Student: The target is an acetyltransferase (isoleucine patch superfamily)-like protein from Pseudomonadota.

Target sequence: MKKLILHLEKSVLDFVLFGGLVWMFSKFAFRIMWLWGRIRFGALVRNRGSGWVCAWNADLRYPENMVLGDSVVIGTNVSIGAHSCVELGNNVRILRDVLIETAGLNFPDMDSPYQHVSKPIRIENGAWIGARAIILGGVQIGENAVFAAGSVAFCTVPERDTVAGIPARPVKNRI

Starting minibinder: SLSPEERAEMKRDLSEIVVELFGLGFTPRQSLSRFRAAPDVDADMLAHVKDVIRKFREKHGDKYPTDN

This is the structural model for those sequences.
């Protein structure tokens, strides 16, 4: 039974027109997933402005605690955990694979069980959050700040600064 | 260049970040990959990160991702 199914599958996949149909179906399926993602985001993030873009596969936890301004862009594979309030100002751009997480761990000492805590996050207008960056709870990202890809924000980032690294720190003379 | 005091502070911050990454579900391999790619993390700080990961795994390893 299984070997017969594999033979039939091979014969179908070798047929030239089947490749074209698979390609067309994939394009159509991607558009449907994107549309659903937009509908889901619009319904779940009630406190939002207009002009937003959110990738279909963004993971939004506790969207009721999110507050978005206008023209916010949320890239692919972005994950936002709003156990405490997450505020995104106008024109904030969150690039792919960014992780924004208000929940965290507090260790009073290494010998004691850790505690679960959550602290709000605020990202001011015009901030640019580079791909794969991580924004931890309690962080404020200043207006028009630029957050280099792969950086981890542990402390508040000043406005108009470009920051990079782990922990994220201002870099000299960058635009 | 970092003063001795700034270096010590950065190591404390890195320790807290390692713990936060575990809480977010990062494996040791995923965490180390990020630290190796970071421009300001030198060999001394990377050694510190590895030591913190090892100690955290010894204390809490059955609660968090264990690949690598």
């Amino acid at each position: 039974m299984k070997k017969l199914i594999l033979h039939l599958e091979k014969s179908v996949l070798d047929f030239v027109l089947f490749g074209g149909l698979v390609w067309m179906f994939s394009k159509f399926a991607f558009r449907i997933m994107w549309l659903w993602g937009r509908i889901r985001f619009g319904a779940l993030v009630r406190n939002r402005g207009s002009g937003w873009v959110c990738a279909w596969n963004a993971d939004l936890r506790y969207p009721e605690n999110m507050v978005l301004g206008d023209s916010v862009v949320i890239g692919t594979n972005v994950s936002i955990g709003a156990h405490s309030c997450v505020e995104l100002g106008n024109n904030v751009r969150i690039l792919r694979d960014v992780l924004i997480e208000t929940a965290g761990l507090n260790f009073p000492d290494m010998d004691s069980p850790y505690q679960h805590v959550s602290k709000p996050i605020r990202i001011e207008n015009g901030a640019w959050i580079g791909a794969r960056a991580i924004i931890l709870g309690g962080v404020q990202i200043g207006e028009n700040a630029v957050f280099a890809a792969g950086s981890v924000a542990f402390c508040t980032v000043p406005e108009r600064d470009t920051v990079a690294g782990i922990p994220a720190r201002p870099v000299k003379n960058r635009i | 260049s970092l003063s001795p005091e700034e270096r010590a502070e950065m190591k404390r911050d890195l320790s807290e970040i390692v713990v936060e990454l575990f809480g977010l579900g990062f494996t040791p391999r995923q965490s180390l990959s990020r630290f190796r790619a970071a421009p300001d993390v030198d060999a001394d700080m990377l050694a510190h990160v590895k030591d913190v990961i090892r100690k955290f795994r010894e204390k809490h390893g059955d609660k968090y991702p264990t690949d690598n």

Tutor: Every structure and outcome here is a computational prediction, not a laboratory measurement.

Student: The first round pairs L24P with F56A. Binder L24 touches target E101, and binder F56 touches target F107. What happens?

Tutor: Predicted affinity is lower, and no reliable pose emerges. Proline may disrupt the first helix, and alanine removes an aromatic contact, but their effects cannot be separated.

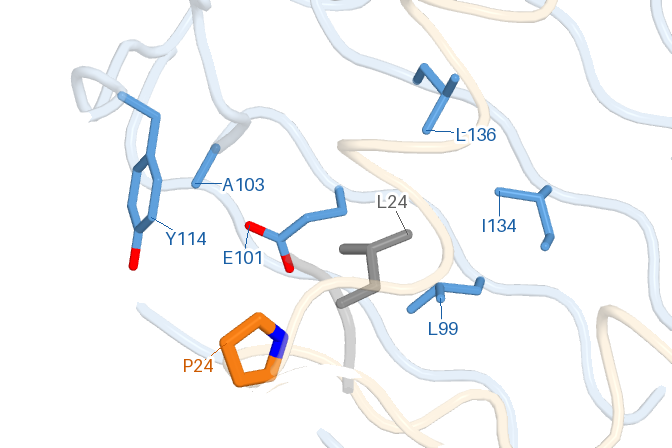
L24P, laid onto the earlier pose near target L99 and E101, with the old side chain gray, the new one orange and target residues blue. The close-ups each come from a single predicted structure, whose polar contacts are dashed; some don't hold up in repeat predictions, and the text doesn't count them.

Student: What about I17K? Binder I17, in the first helix, sits against target V152, F154, I166 and P167.

Tutor: It is predicted to be deleterious, leaving the binder's placement uncertain. This nonpolar patch probably cannot accommodate a charge.

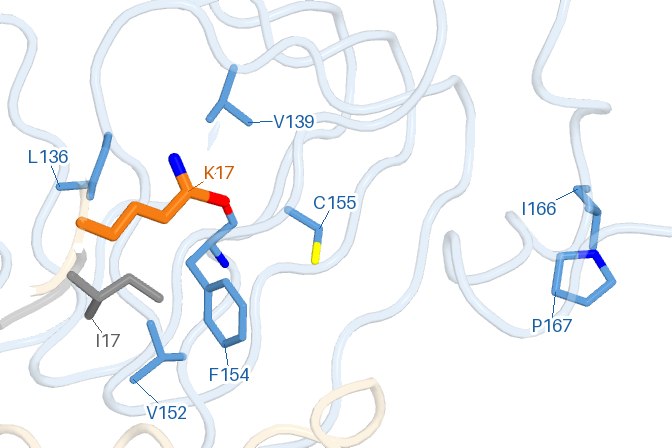
I17K beside target V152, F154, I166 and P167.

Student: Binder F35, in the second helix, rests on target I166. How does F35I fare?

Tutor: The prediction is neutral. Isoleucine still reaches target I166, suggesting that the ring is dispensable. The starting design remains the running best.

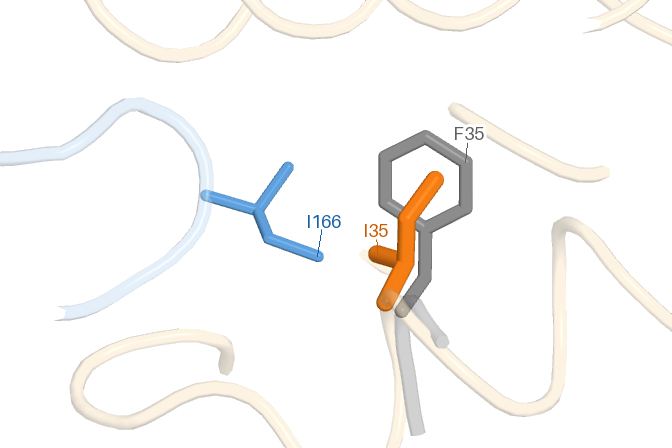
F35I beside target I166.

Student: And V19L with F35R? Binder V19, in the first helix, touches target F107, while binder F35 meets target I166.

Tutor: Together they lower predicted affinity, and the pose is unresolved. Arginine may suit a nonpolar neighbour poorly, though the larger leucine could also be responsible.

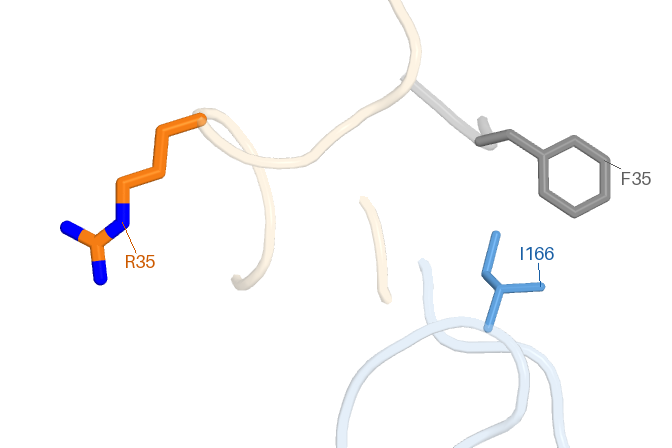
F35R, laid onto the earlier pose beside target I166.

Student: Binder M45, in the third helix, has no consistent target contact. What does M45D do?

Tutor: Predicted affinity is essentially unchanged. Aspartate also stays off the target. Elsewhere, binder P39 meets target G165 and binder D40 forms a salt bridge with target R174, without evident benefit.

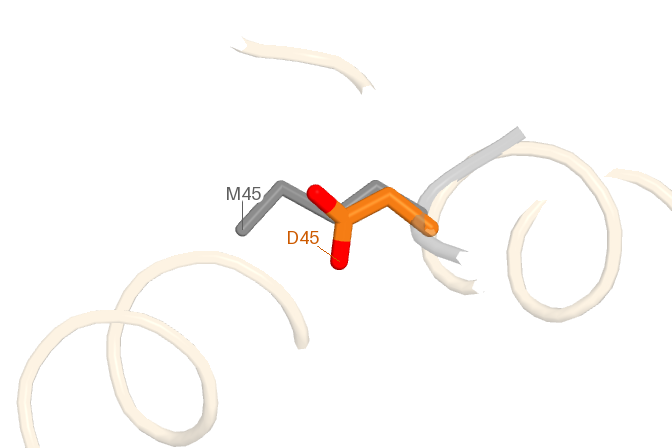
M45D, with no target residue close enough to show.

Student: Next is R34W, in the second helix. Binder R34 touches target I134 and hydrogen-bonds to the backbone of target R132, close to that residue's positive charge.

Tutor: The edit is predicted to be deleterious, with no dependable pose. Tryptophan removes the like charge, but probably cannot reproduce arginine's reach to the backbone.

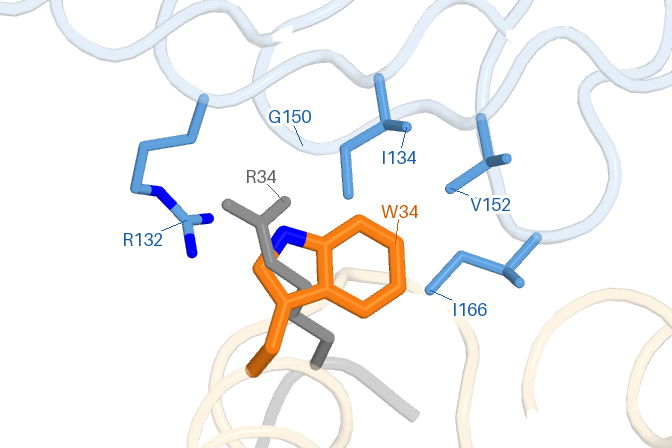
R34W near target R132, I134 and I166.

Student: What if I17N changes the binder isoleucine lying against target V152, F154, I166 and P167?

Tutor: Predicted affinity drops, and the binder cannot be placed reliably. Even uncharged, a polar side chain seems a poor match for this patch.

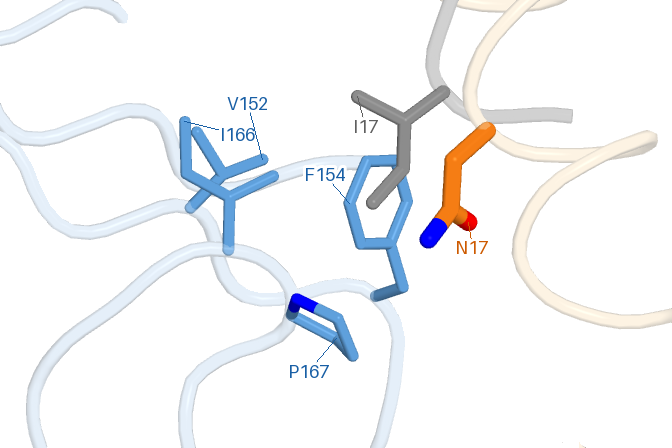
I17N among target V152, F154, I166 and P167.

Student: Binder D40 sits in a loop, without a lasting target contact in the running best. How about D40N?

Tutor: Predicted affinity is much higher, making this the running best. Binder N40 touches target G165 and hydrogen-bonds to the backbone at target I166 and P167. Binder P39 also meets G165. Asparagine's amide can donate hydrogen bonds to backbone carbonyls, which aspartate's carboxylate cannot, and this probably anchors the loop.

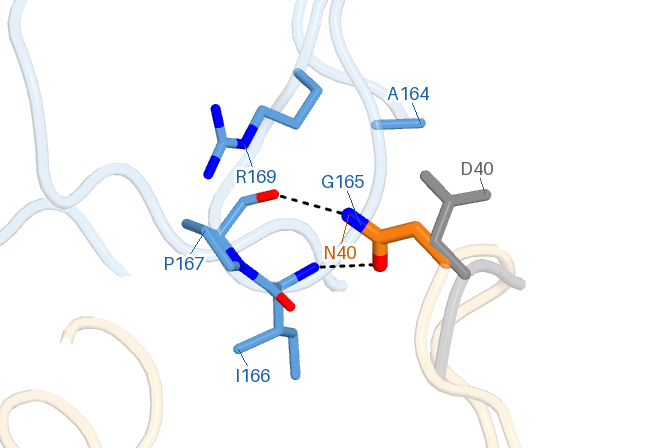
D40N near target G165, I166 and P167.

Student: With D40N carried forward, what does E20Q do? Binder E20, in the first helix, lies against target L136.

Tutor: It is predicted to be beneficial and joins the running best. Glutamine keeps that contact and adds a hydrogen bond to the backbone of target L105. Again, an amide seems to suit a backbone partner better than an acid does.

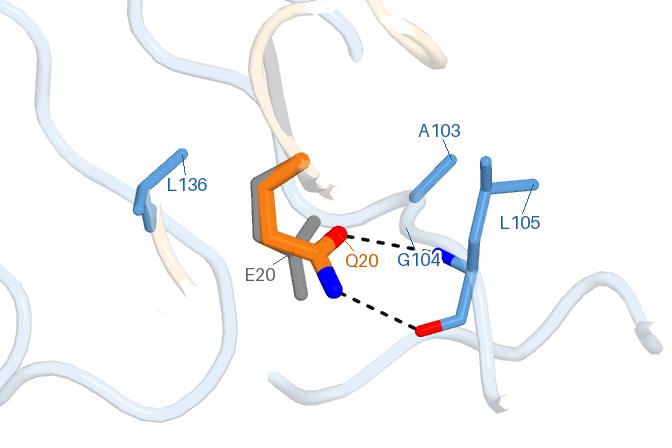
E20Q near target G104, L105 and L136.

Student: A helical turn away, binder E16 touches target F154. What follows from E16D?

Tutor: Little changes in predicted affinity, so the edit is not kept. The shorter aspartate still reaches F154, which may explain the tolerance.

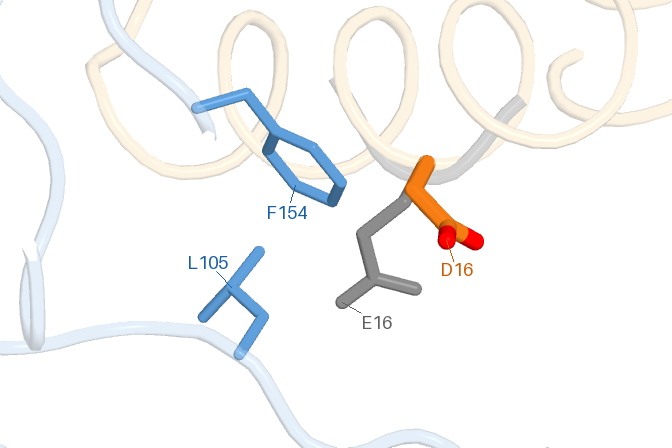
E16D near target L105 and F154.

Student: Binder K59, in the third helix, hydrogen-bonds to the backbone of target M110 and forms a salt bridge with target D111. And K59L?

Tutor: It is predicted to be neutral, so lysine stays. Leucine lies against both target residues, perhaps replacing the polar interactions with packing of similar value.

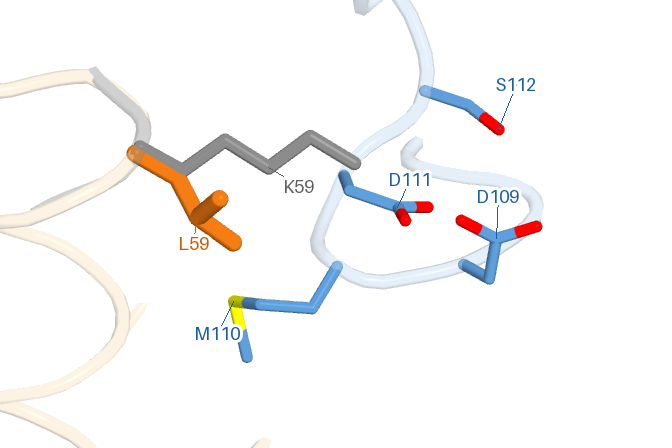
K59L beside target M110 and D111.

Student: Binder F26, in a loop, contacts target L99 and I134. What about F26I?

Tutor: Predicted affinity holds level, and the running best stands. Isoleucine only grazes those residues, and binder I17 loses contact with target V152. The contacts do not explain why this costs so little.

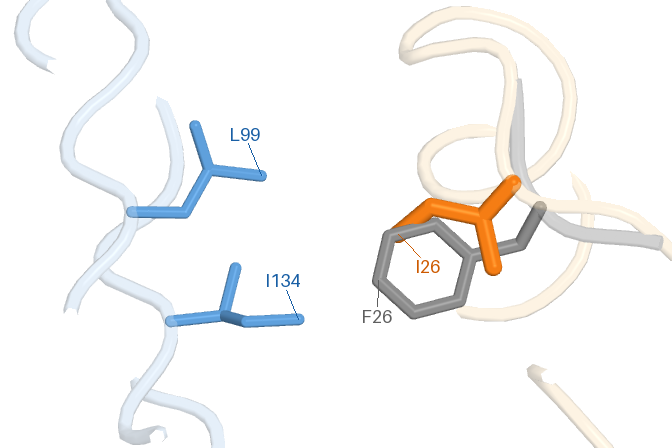
F26I near target L99 and I134.

Student: This round combines L14N and R57Q. Binder L14, in the first helix, touches target I166 and P167. Binder R57, in the third, has no regular target partner.

Tutor: The pair raises predicted affinity, and both enter the running best. Binder N14 still touches target I166 and now hydrogen-bonds to its backbone, while binder Q57 makes no steady contact. That bond is a plausible cause, but neither edit is tested alone.

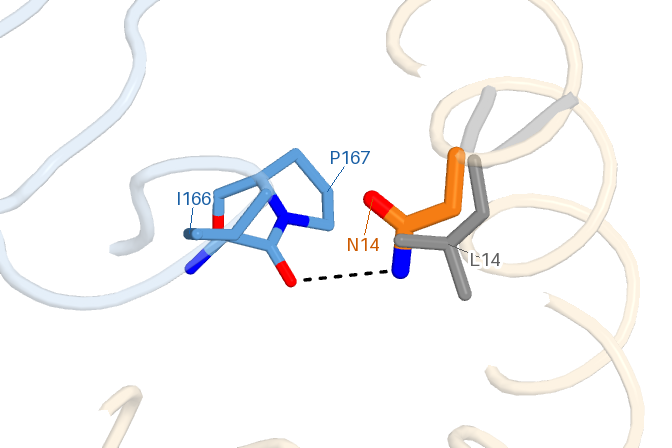
L14N beside target I166 and P167.

Student: How does I17R fare, where the binder's isoleucine meets target V152, F154, I166 and P167?

Tutor: It is predicted to be strongly deleterious, and no trustworthy pose results. As with lysine and asparagine, the likely problem is burying a polar group against a hydrophobic surface.

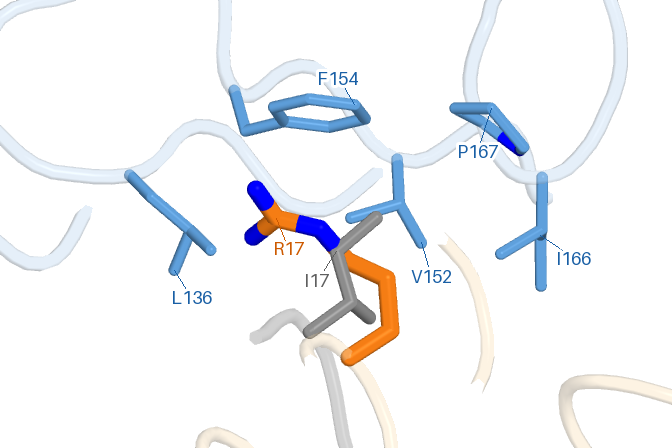
I17R among target V152, F154, I166 and P167.

Student: What about D13E with Q30E? Binder D13, in the first helix, touches target F154 and P167 and forms a salt bridge with target R169. Binder Q30, in the second, has no persistent contact.

Tutor: The combination is predicted to be neutral and is set aside. Binder E13 loses the F154 contact but keeps the others, while binder E30 remains unengaged. Either acid may be enough to pair with target R169.

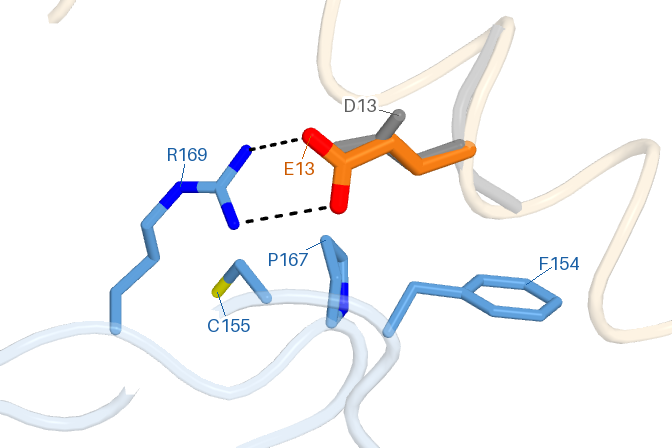
D13E near target F154, P167 and R169.

Student: Binder S15, in the first helix, just brushes target F107. What does S15T bring?

Tutor: There is no clear shift in predicted affinity, so serine stays. Threonine makes fuller contact with F107, presumably through its extra methyl group, but apparently too little to matter.

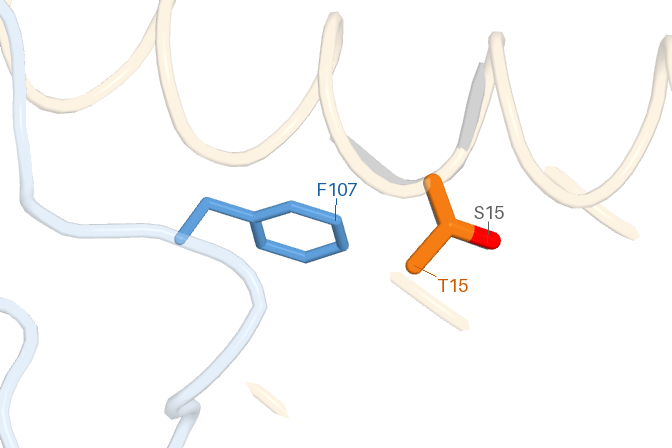
S15T beside target F107.

Student: And R34L? Binder R34 still bonds to the backbone of target R132 and leans on target I134.

Tutor: Predicted affinity is lower than for the running best. Leucine loses the hydrogen bond and only skims target I134 and I166. Together with R34W, this suggests that hydrophobic bulk cannot replace arginine's backbone bond.

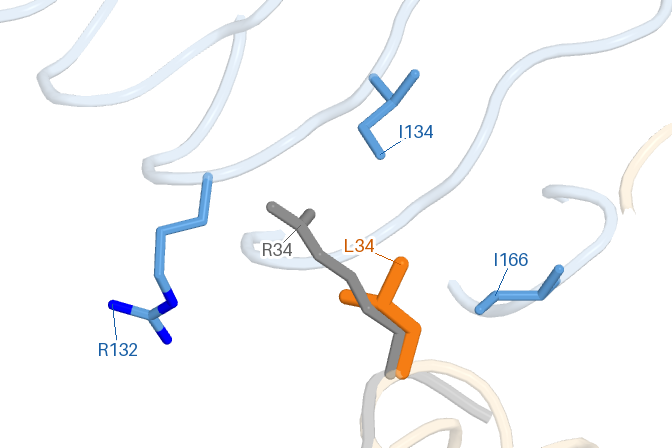
R34L near target R132, I134 and I166.

Student: Which design ranks highest overall?

Tutor: The one carrying L14N, E20Q, D40N and R57Q. Its predicted affinity is far higher than the starting design's, and its interface is modelled with confidence.

Its sequence: SLSPEERAEMKRDNSEIVVQLFGLGFTPRQSLSRFRAAPNVDADMLAHVKDVIRKFQEKHGDKYPTDN

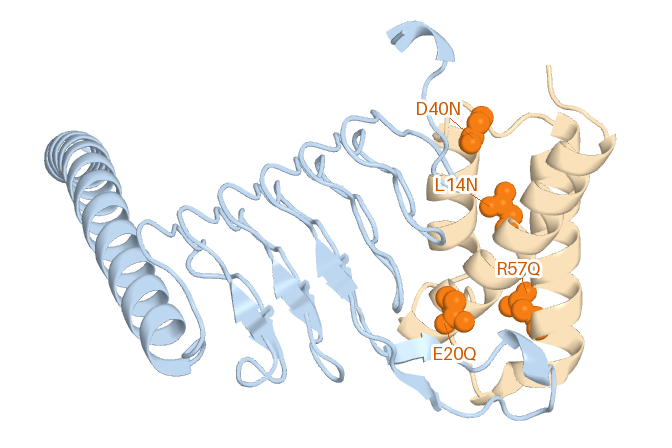
The whole final complex, with the target pale blue, the binder pale orange and the side chains changed by L14N, E20Q, D40N and R57Q as orange spheres.

Student: So what does this target want from a binder?

Tutor: The predictions favor a hydrophobic centre surrounded by hydrogen bonds to the target's backbone. Binder I17 supplies that centre against target V152, F154, I166 and P167, supported by phenylalanine or isoleucine at binder position 35.

Around it, they favor amides over acids at binder positions 40 and 20: asparagine for the backbone of target I166 and P167, and glutamine for that of target L105. Arginine is preferred at binder position 34, reaching the backbone of target R132. Binder N14 fits the pattern too, though its evidence is shared with R57Q. Binder positions 13, 15, 16, 26, 30, 45 and 59 tolerate the edits tried, without a predicted gain.

The predictions argue against polar or charged residues at binder position 17 and hydrophobic replacements at 34. Less certainly, since each comes in a pair, they disfavor L24P with F56A and V19L with F35R.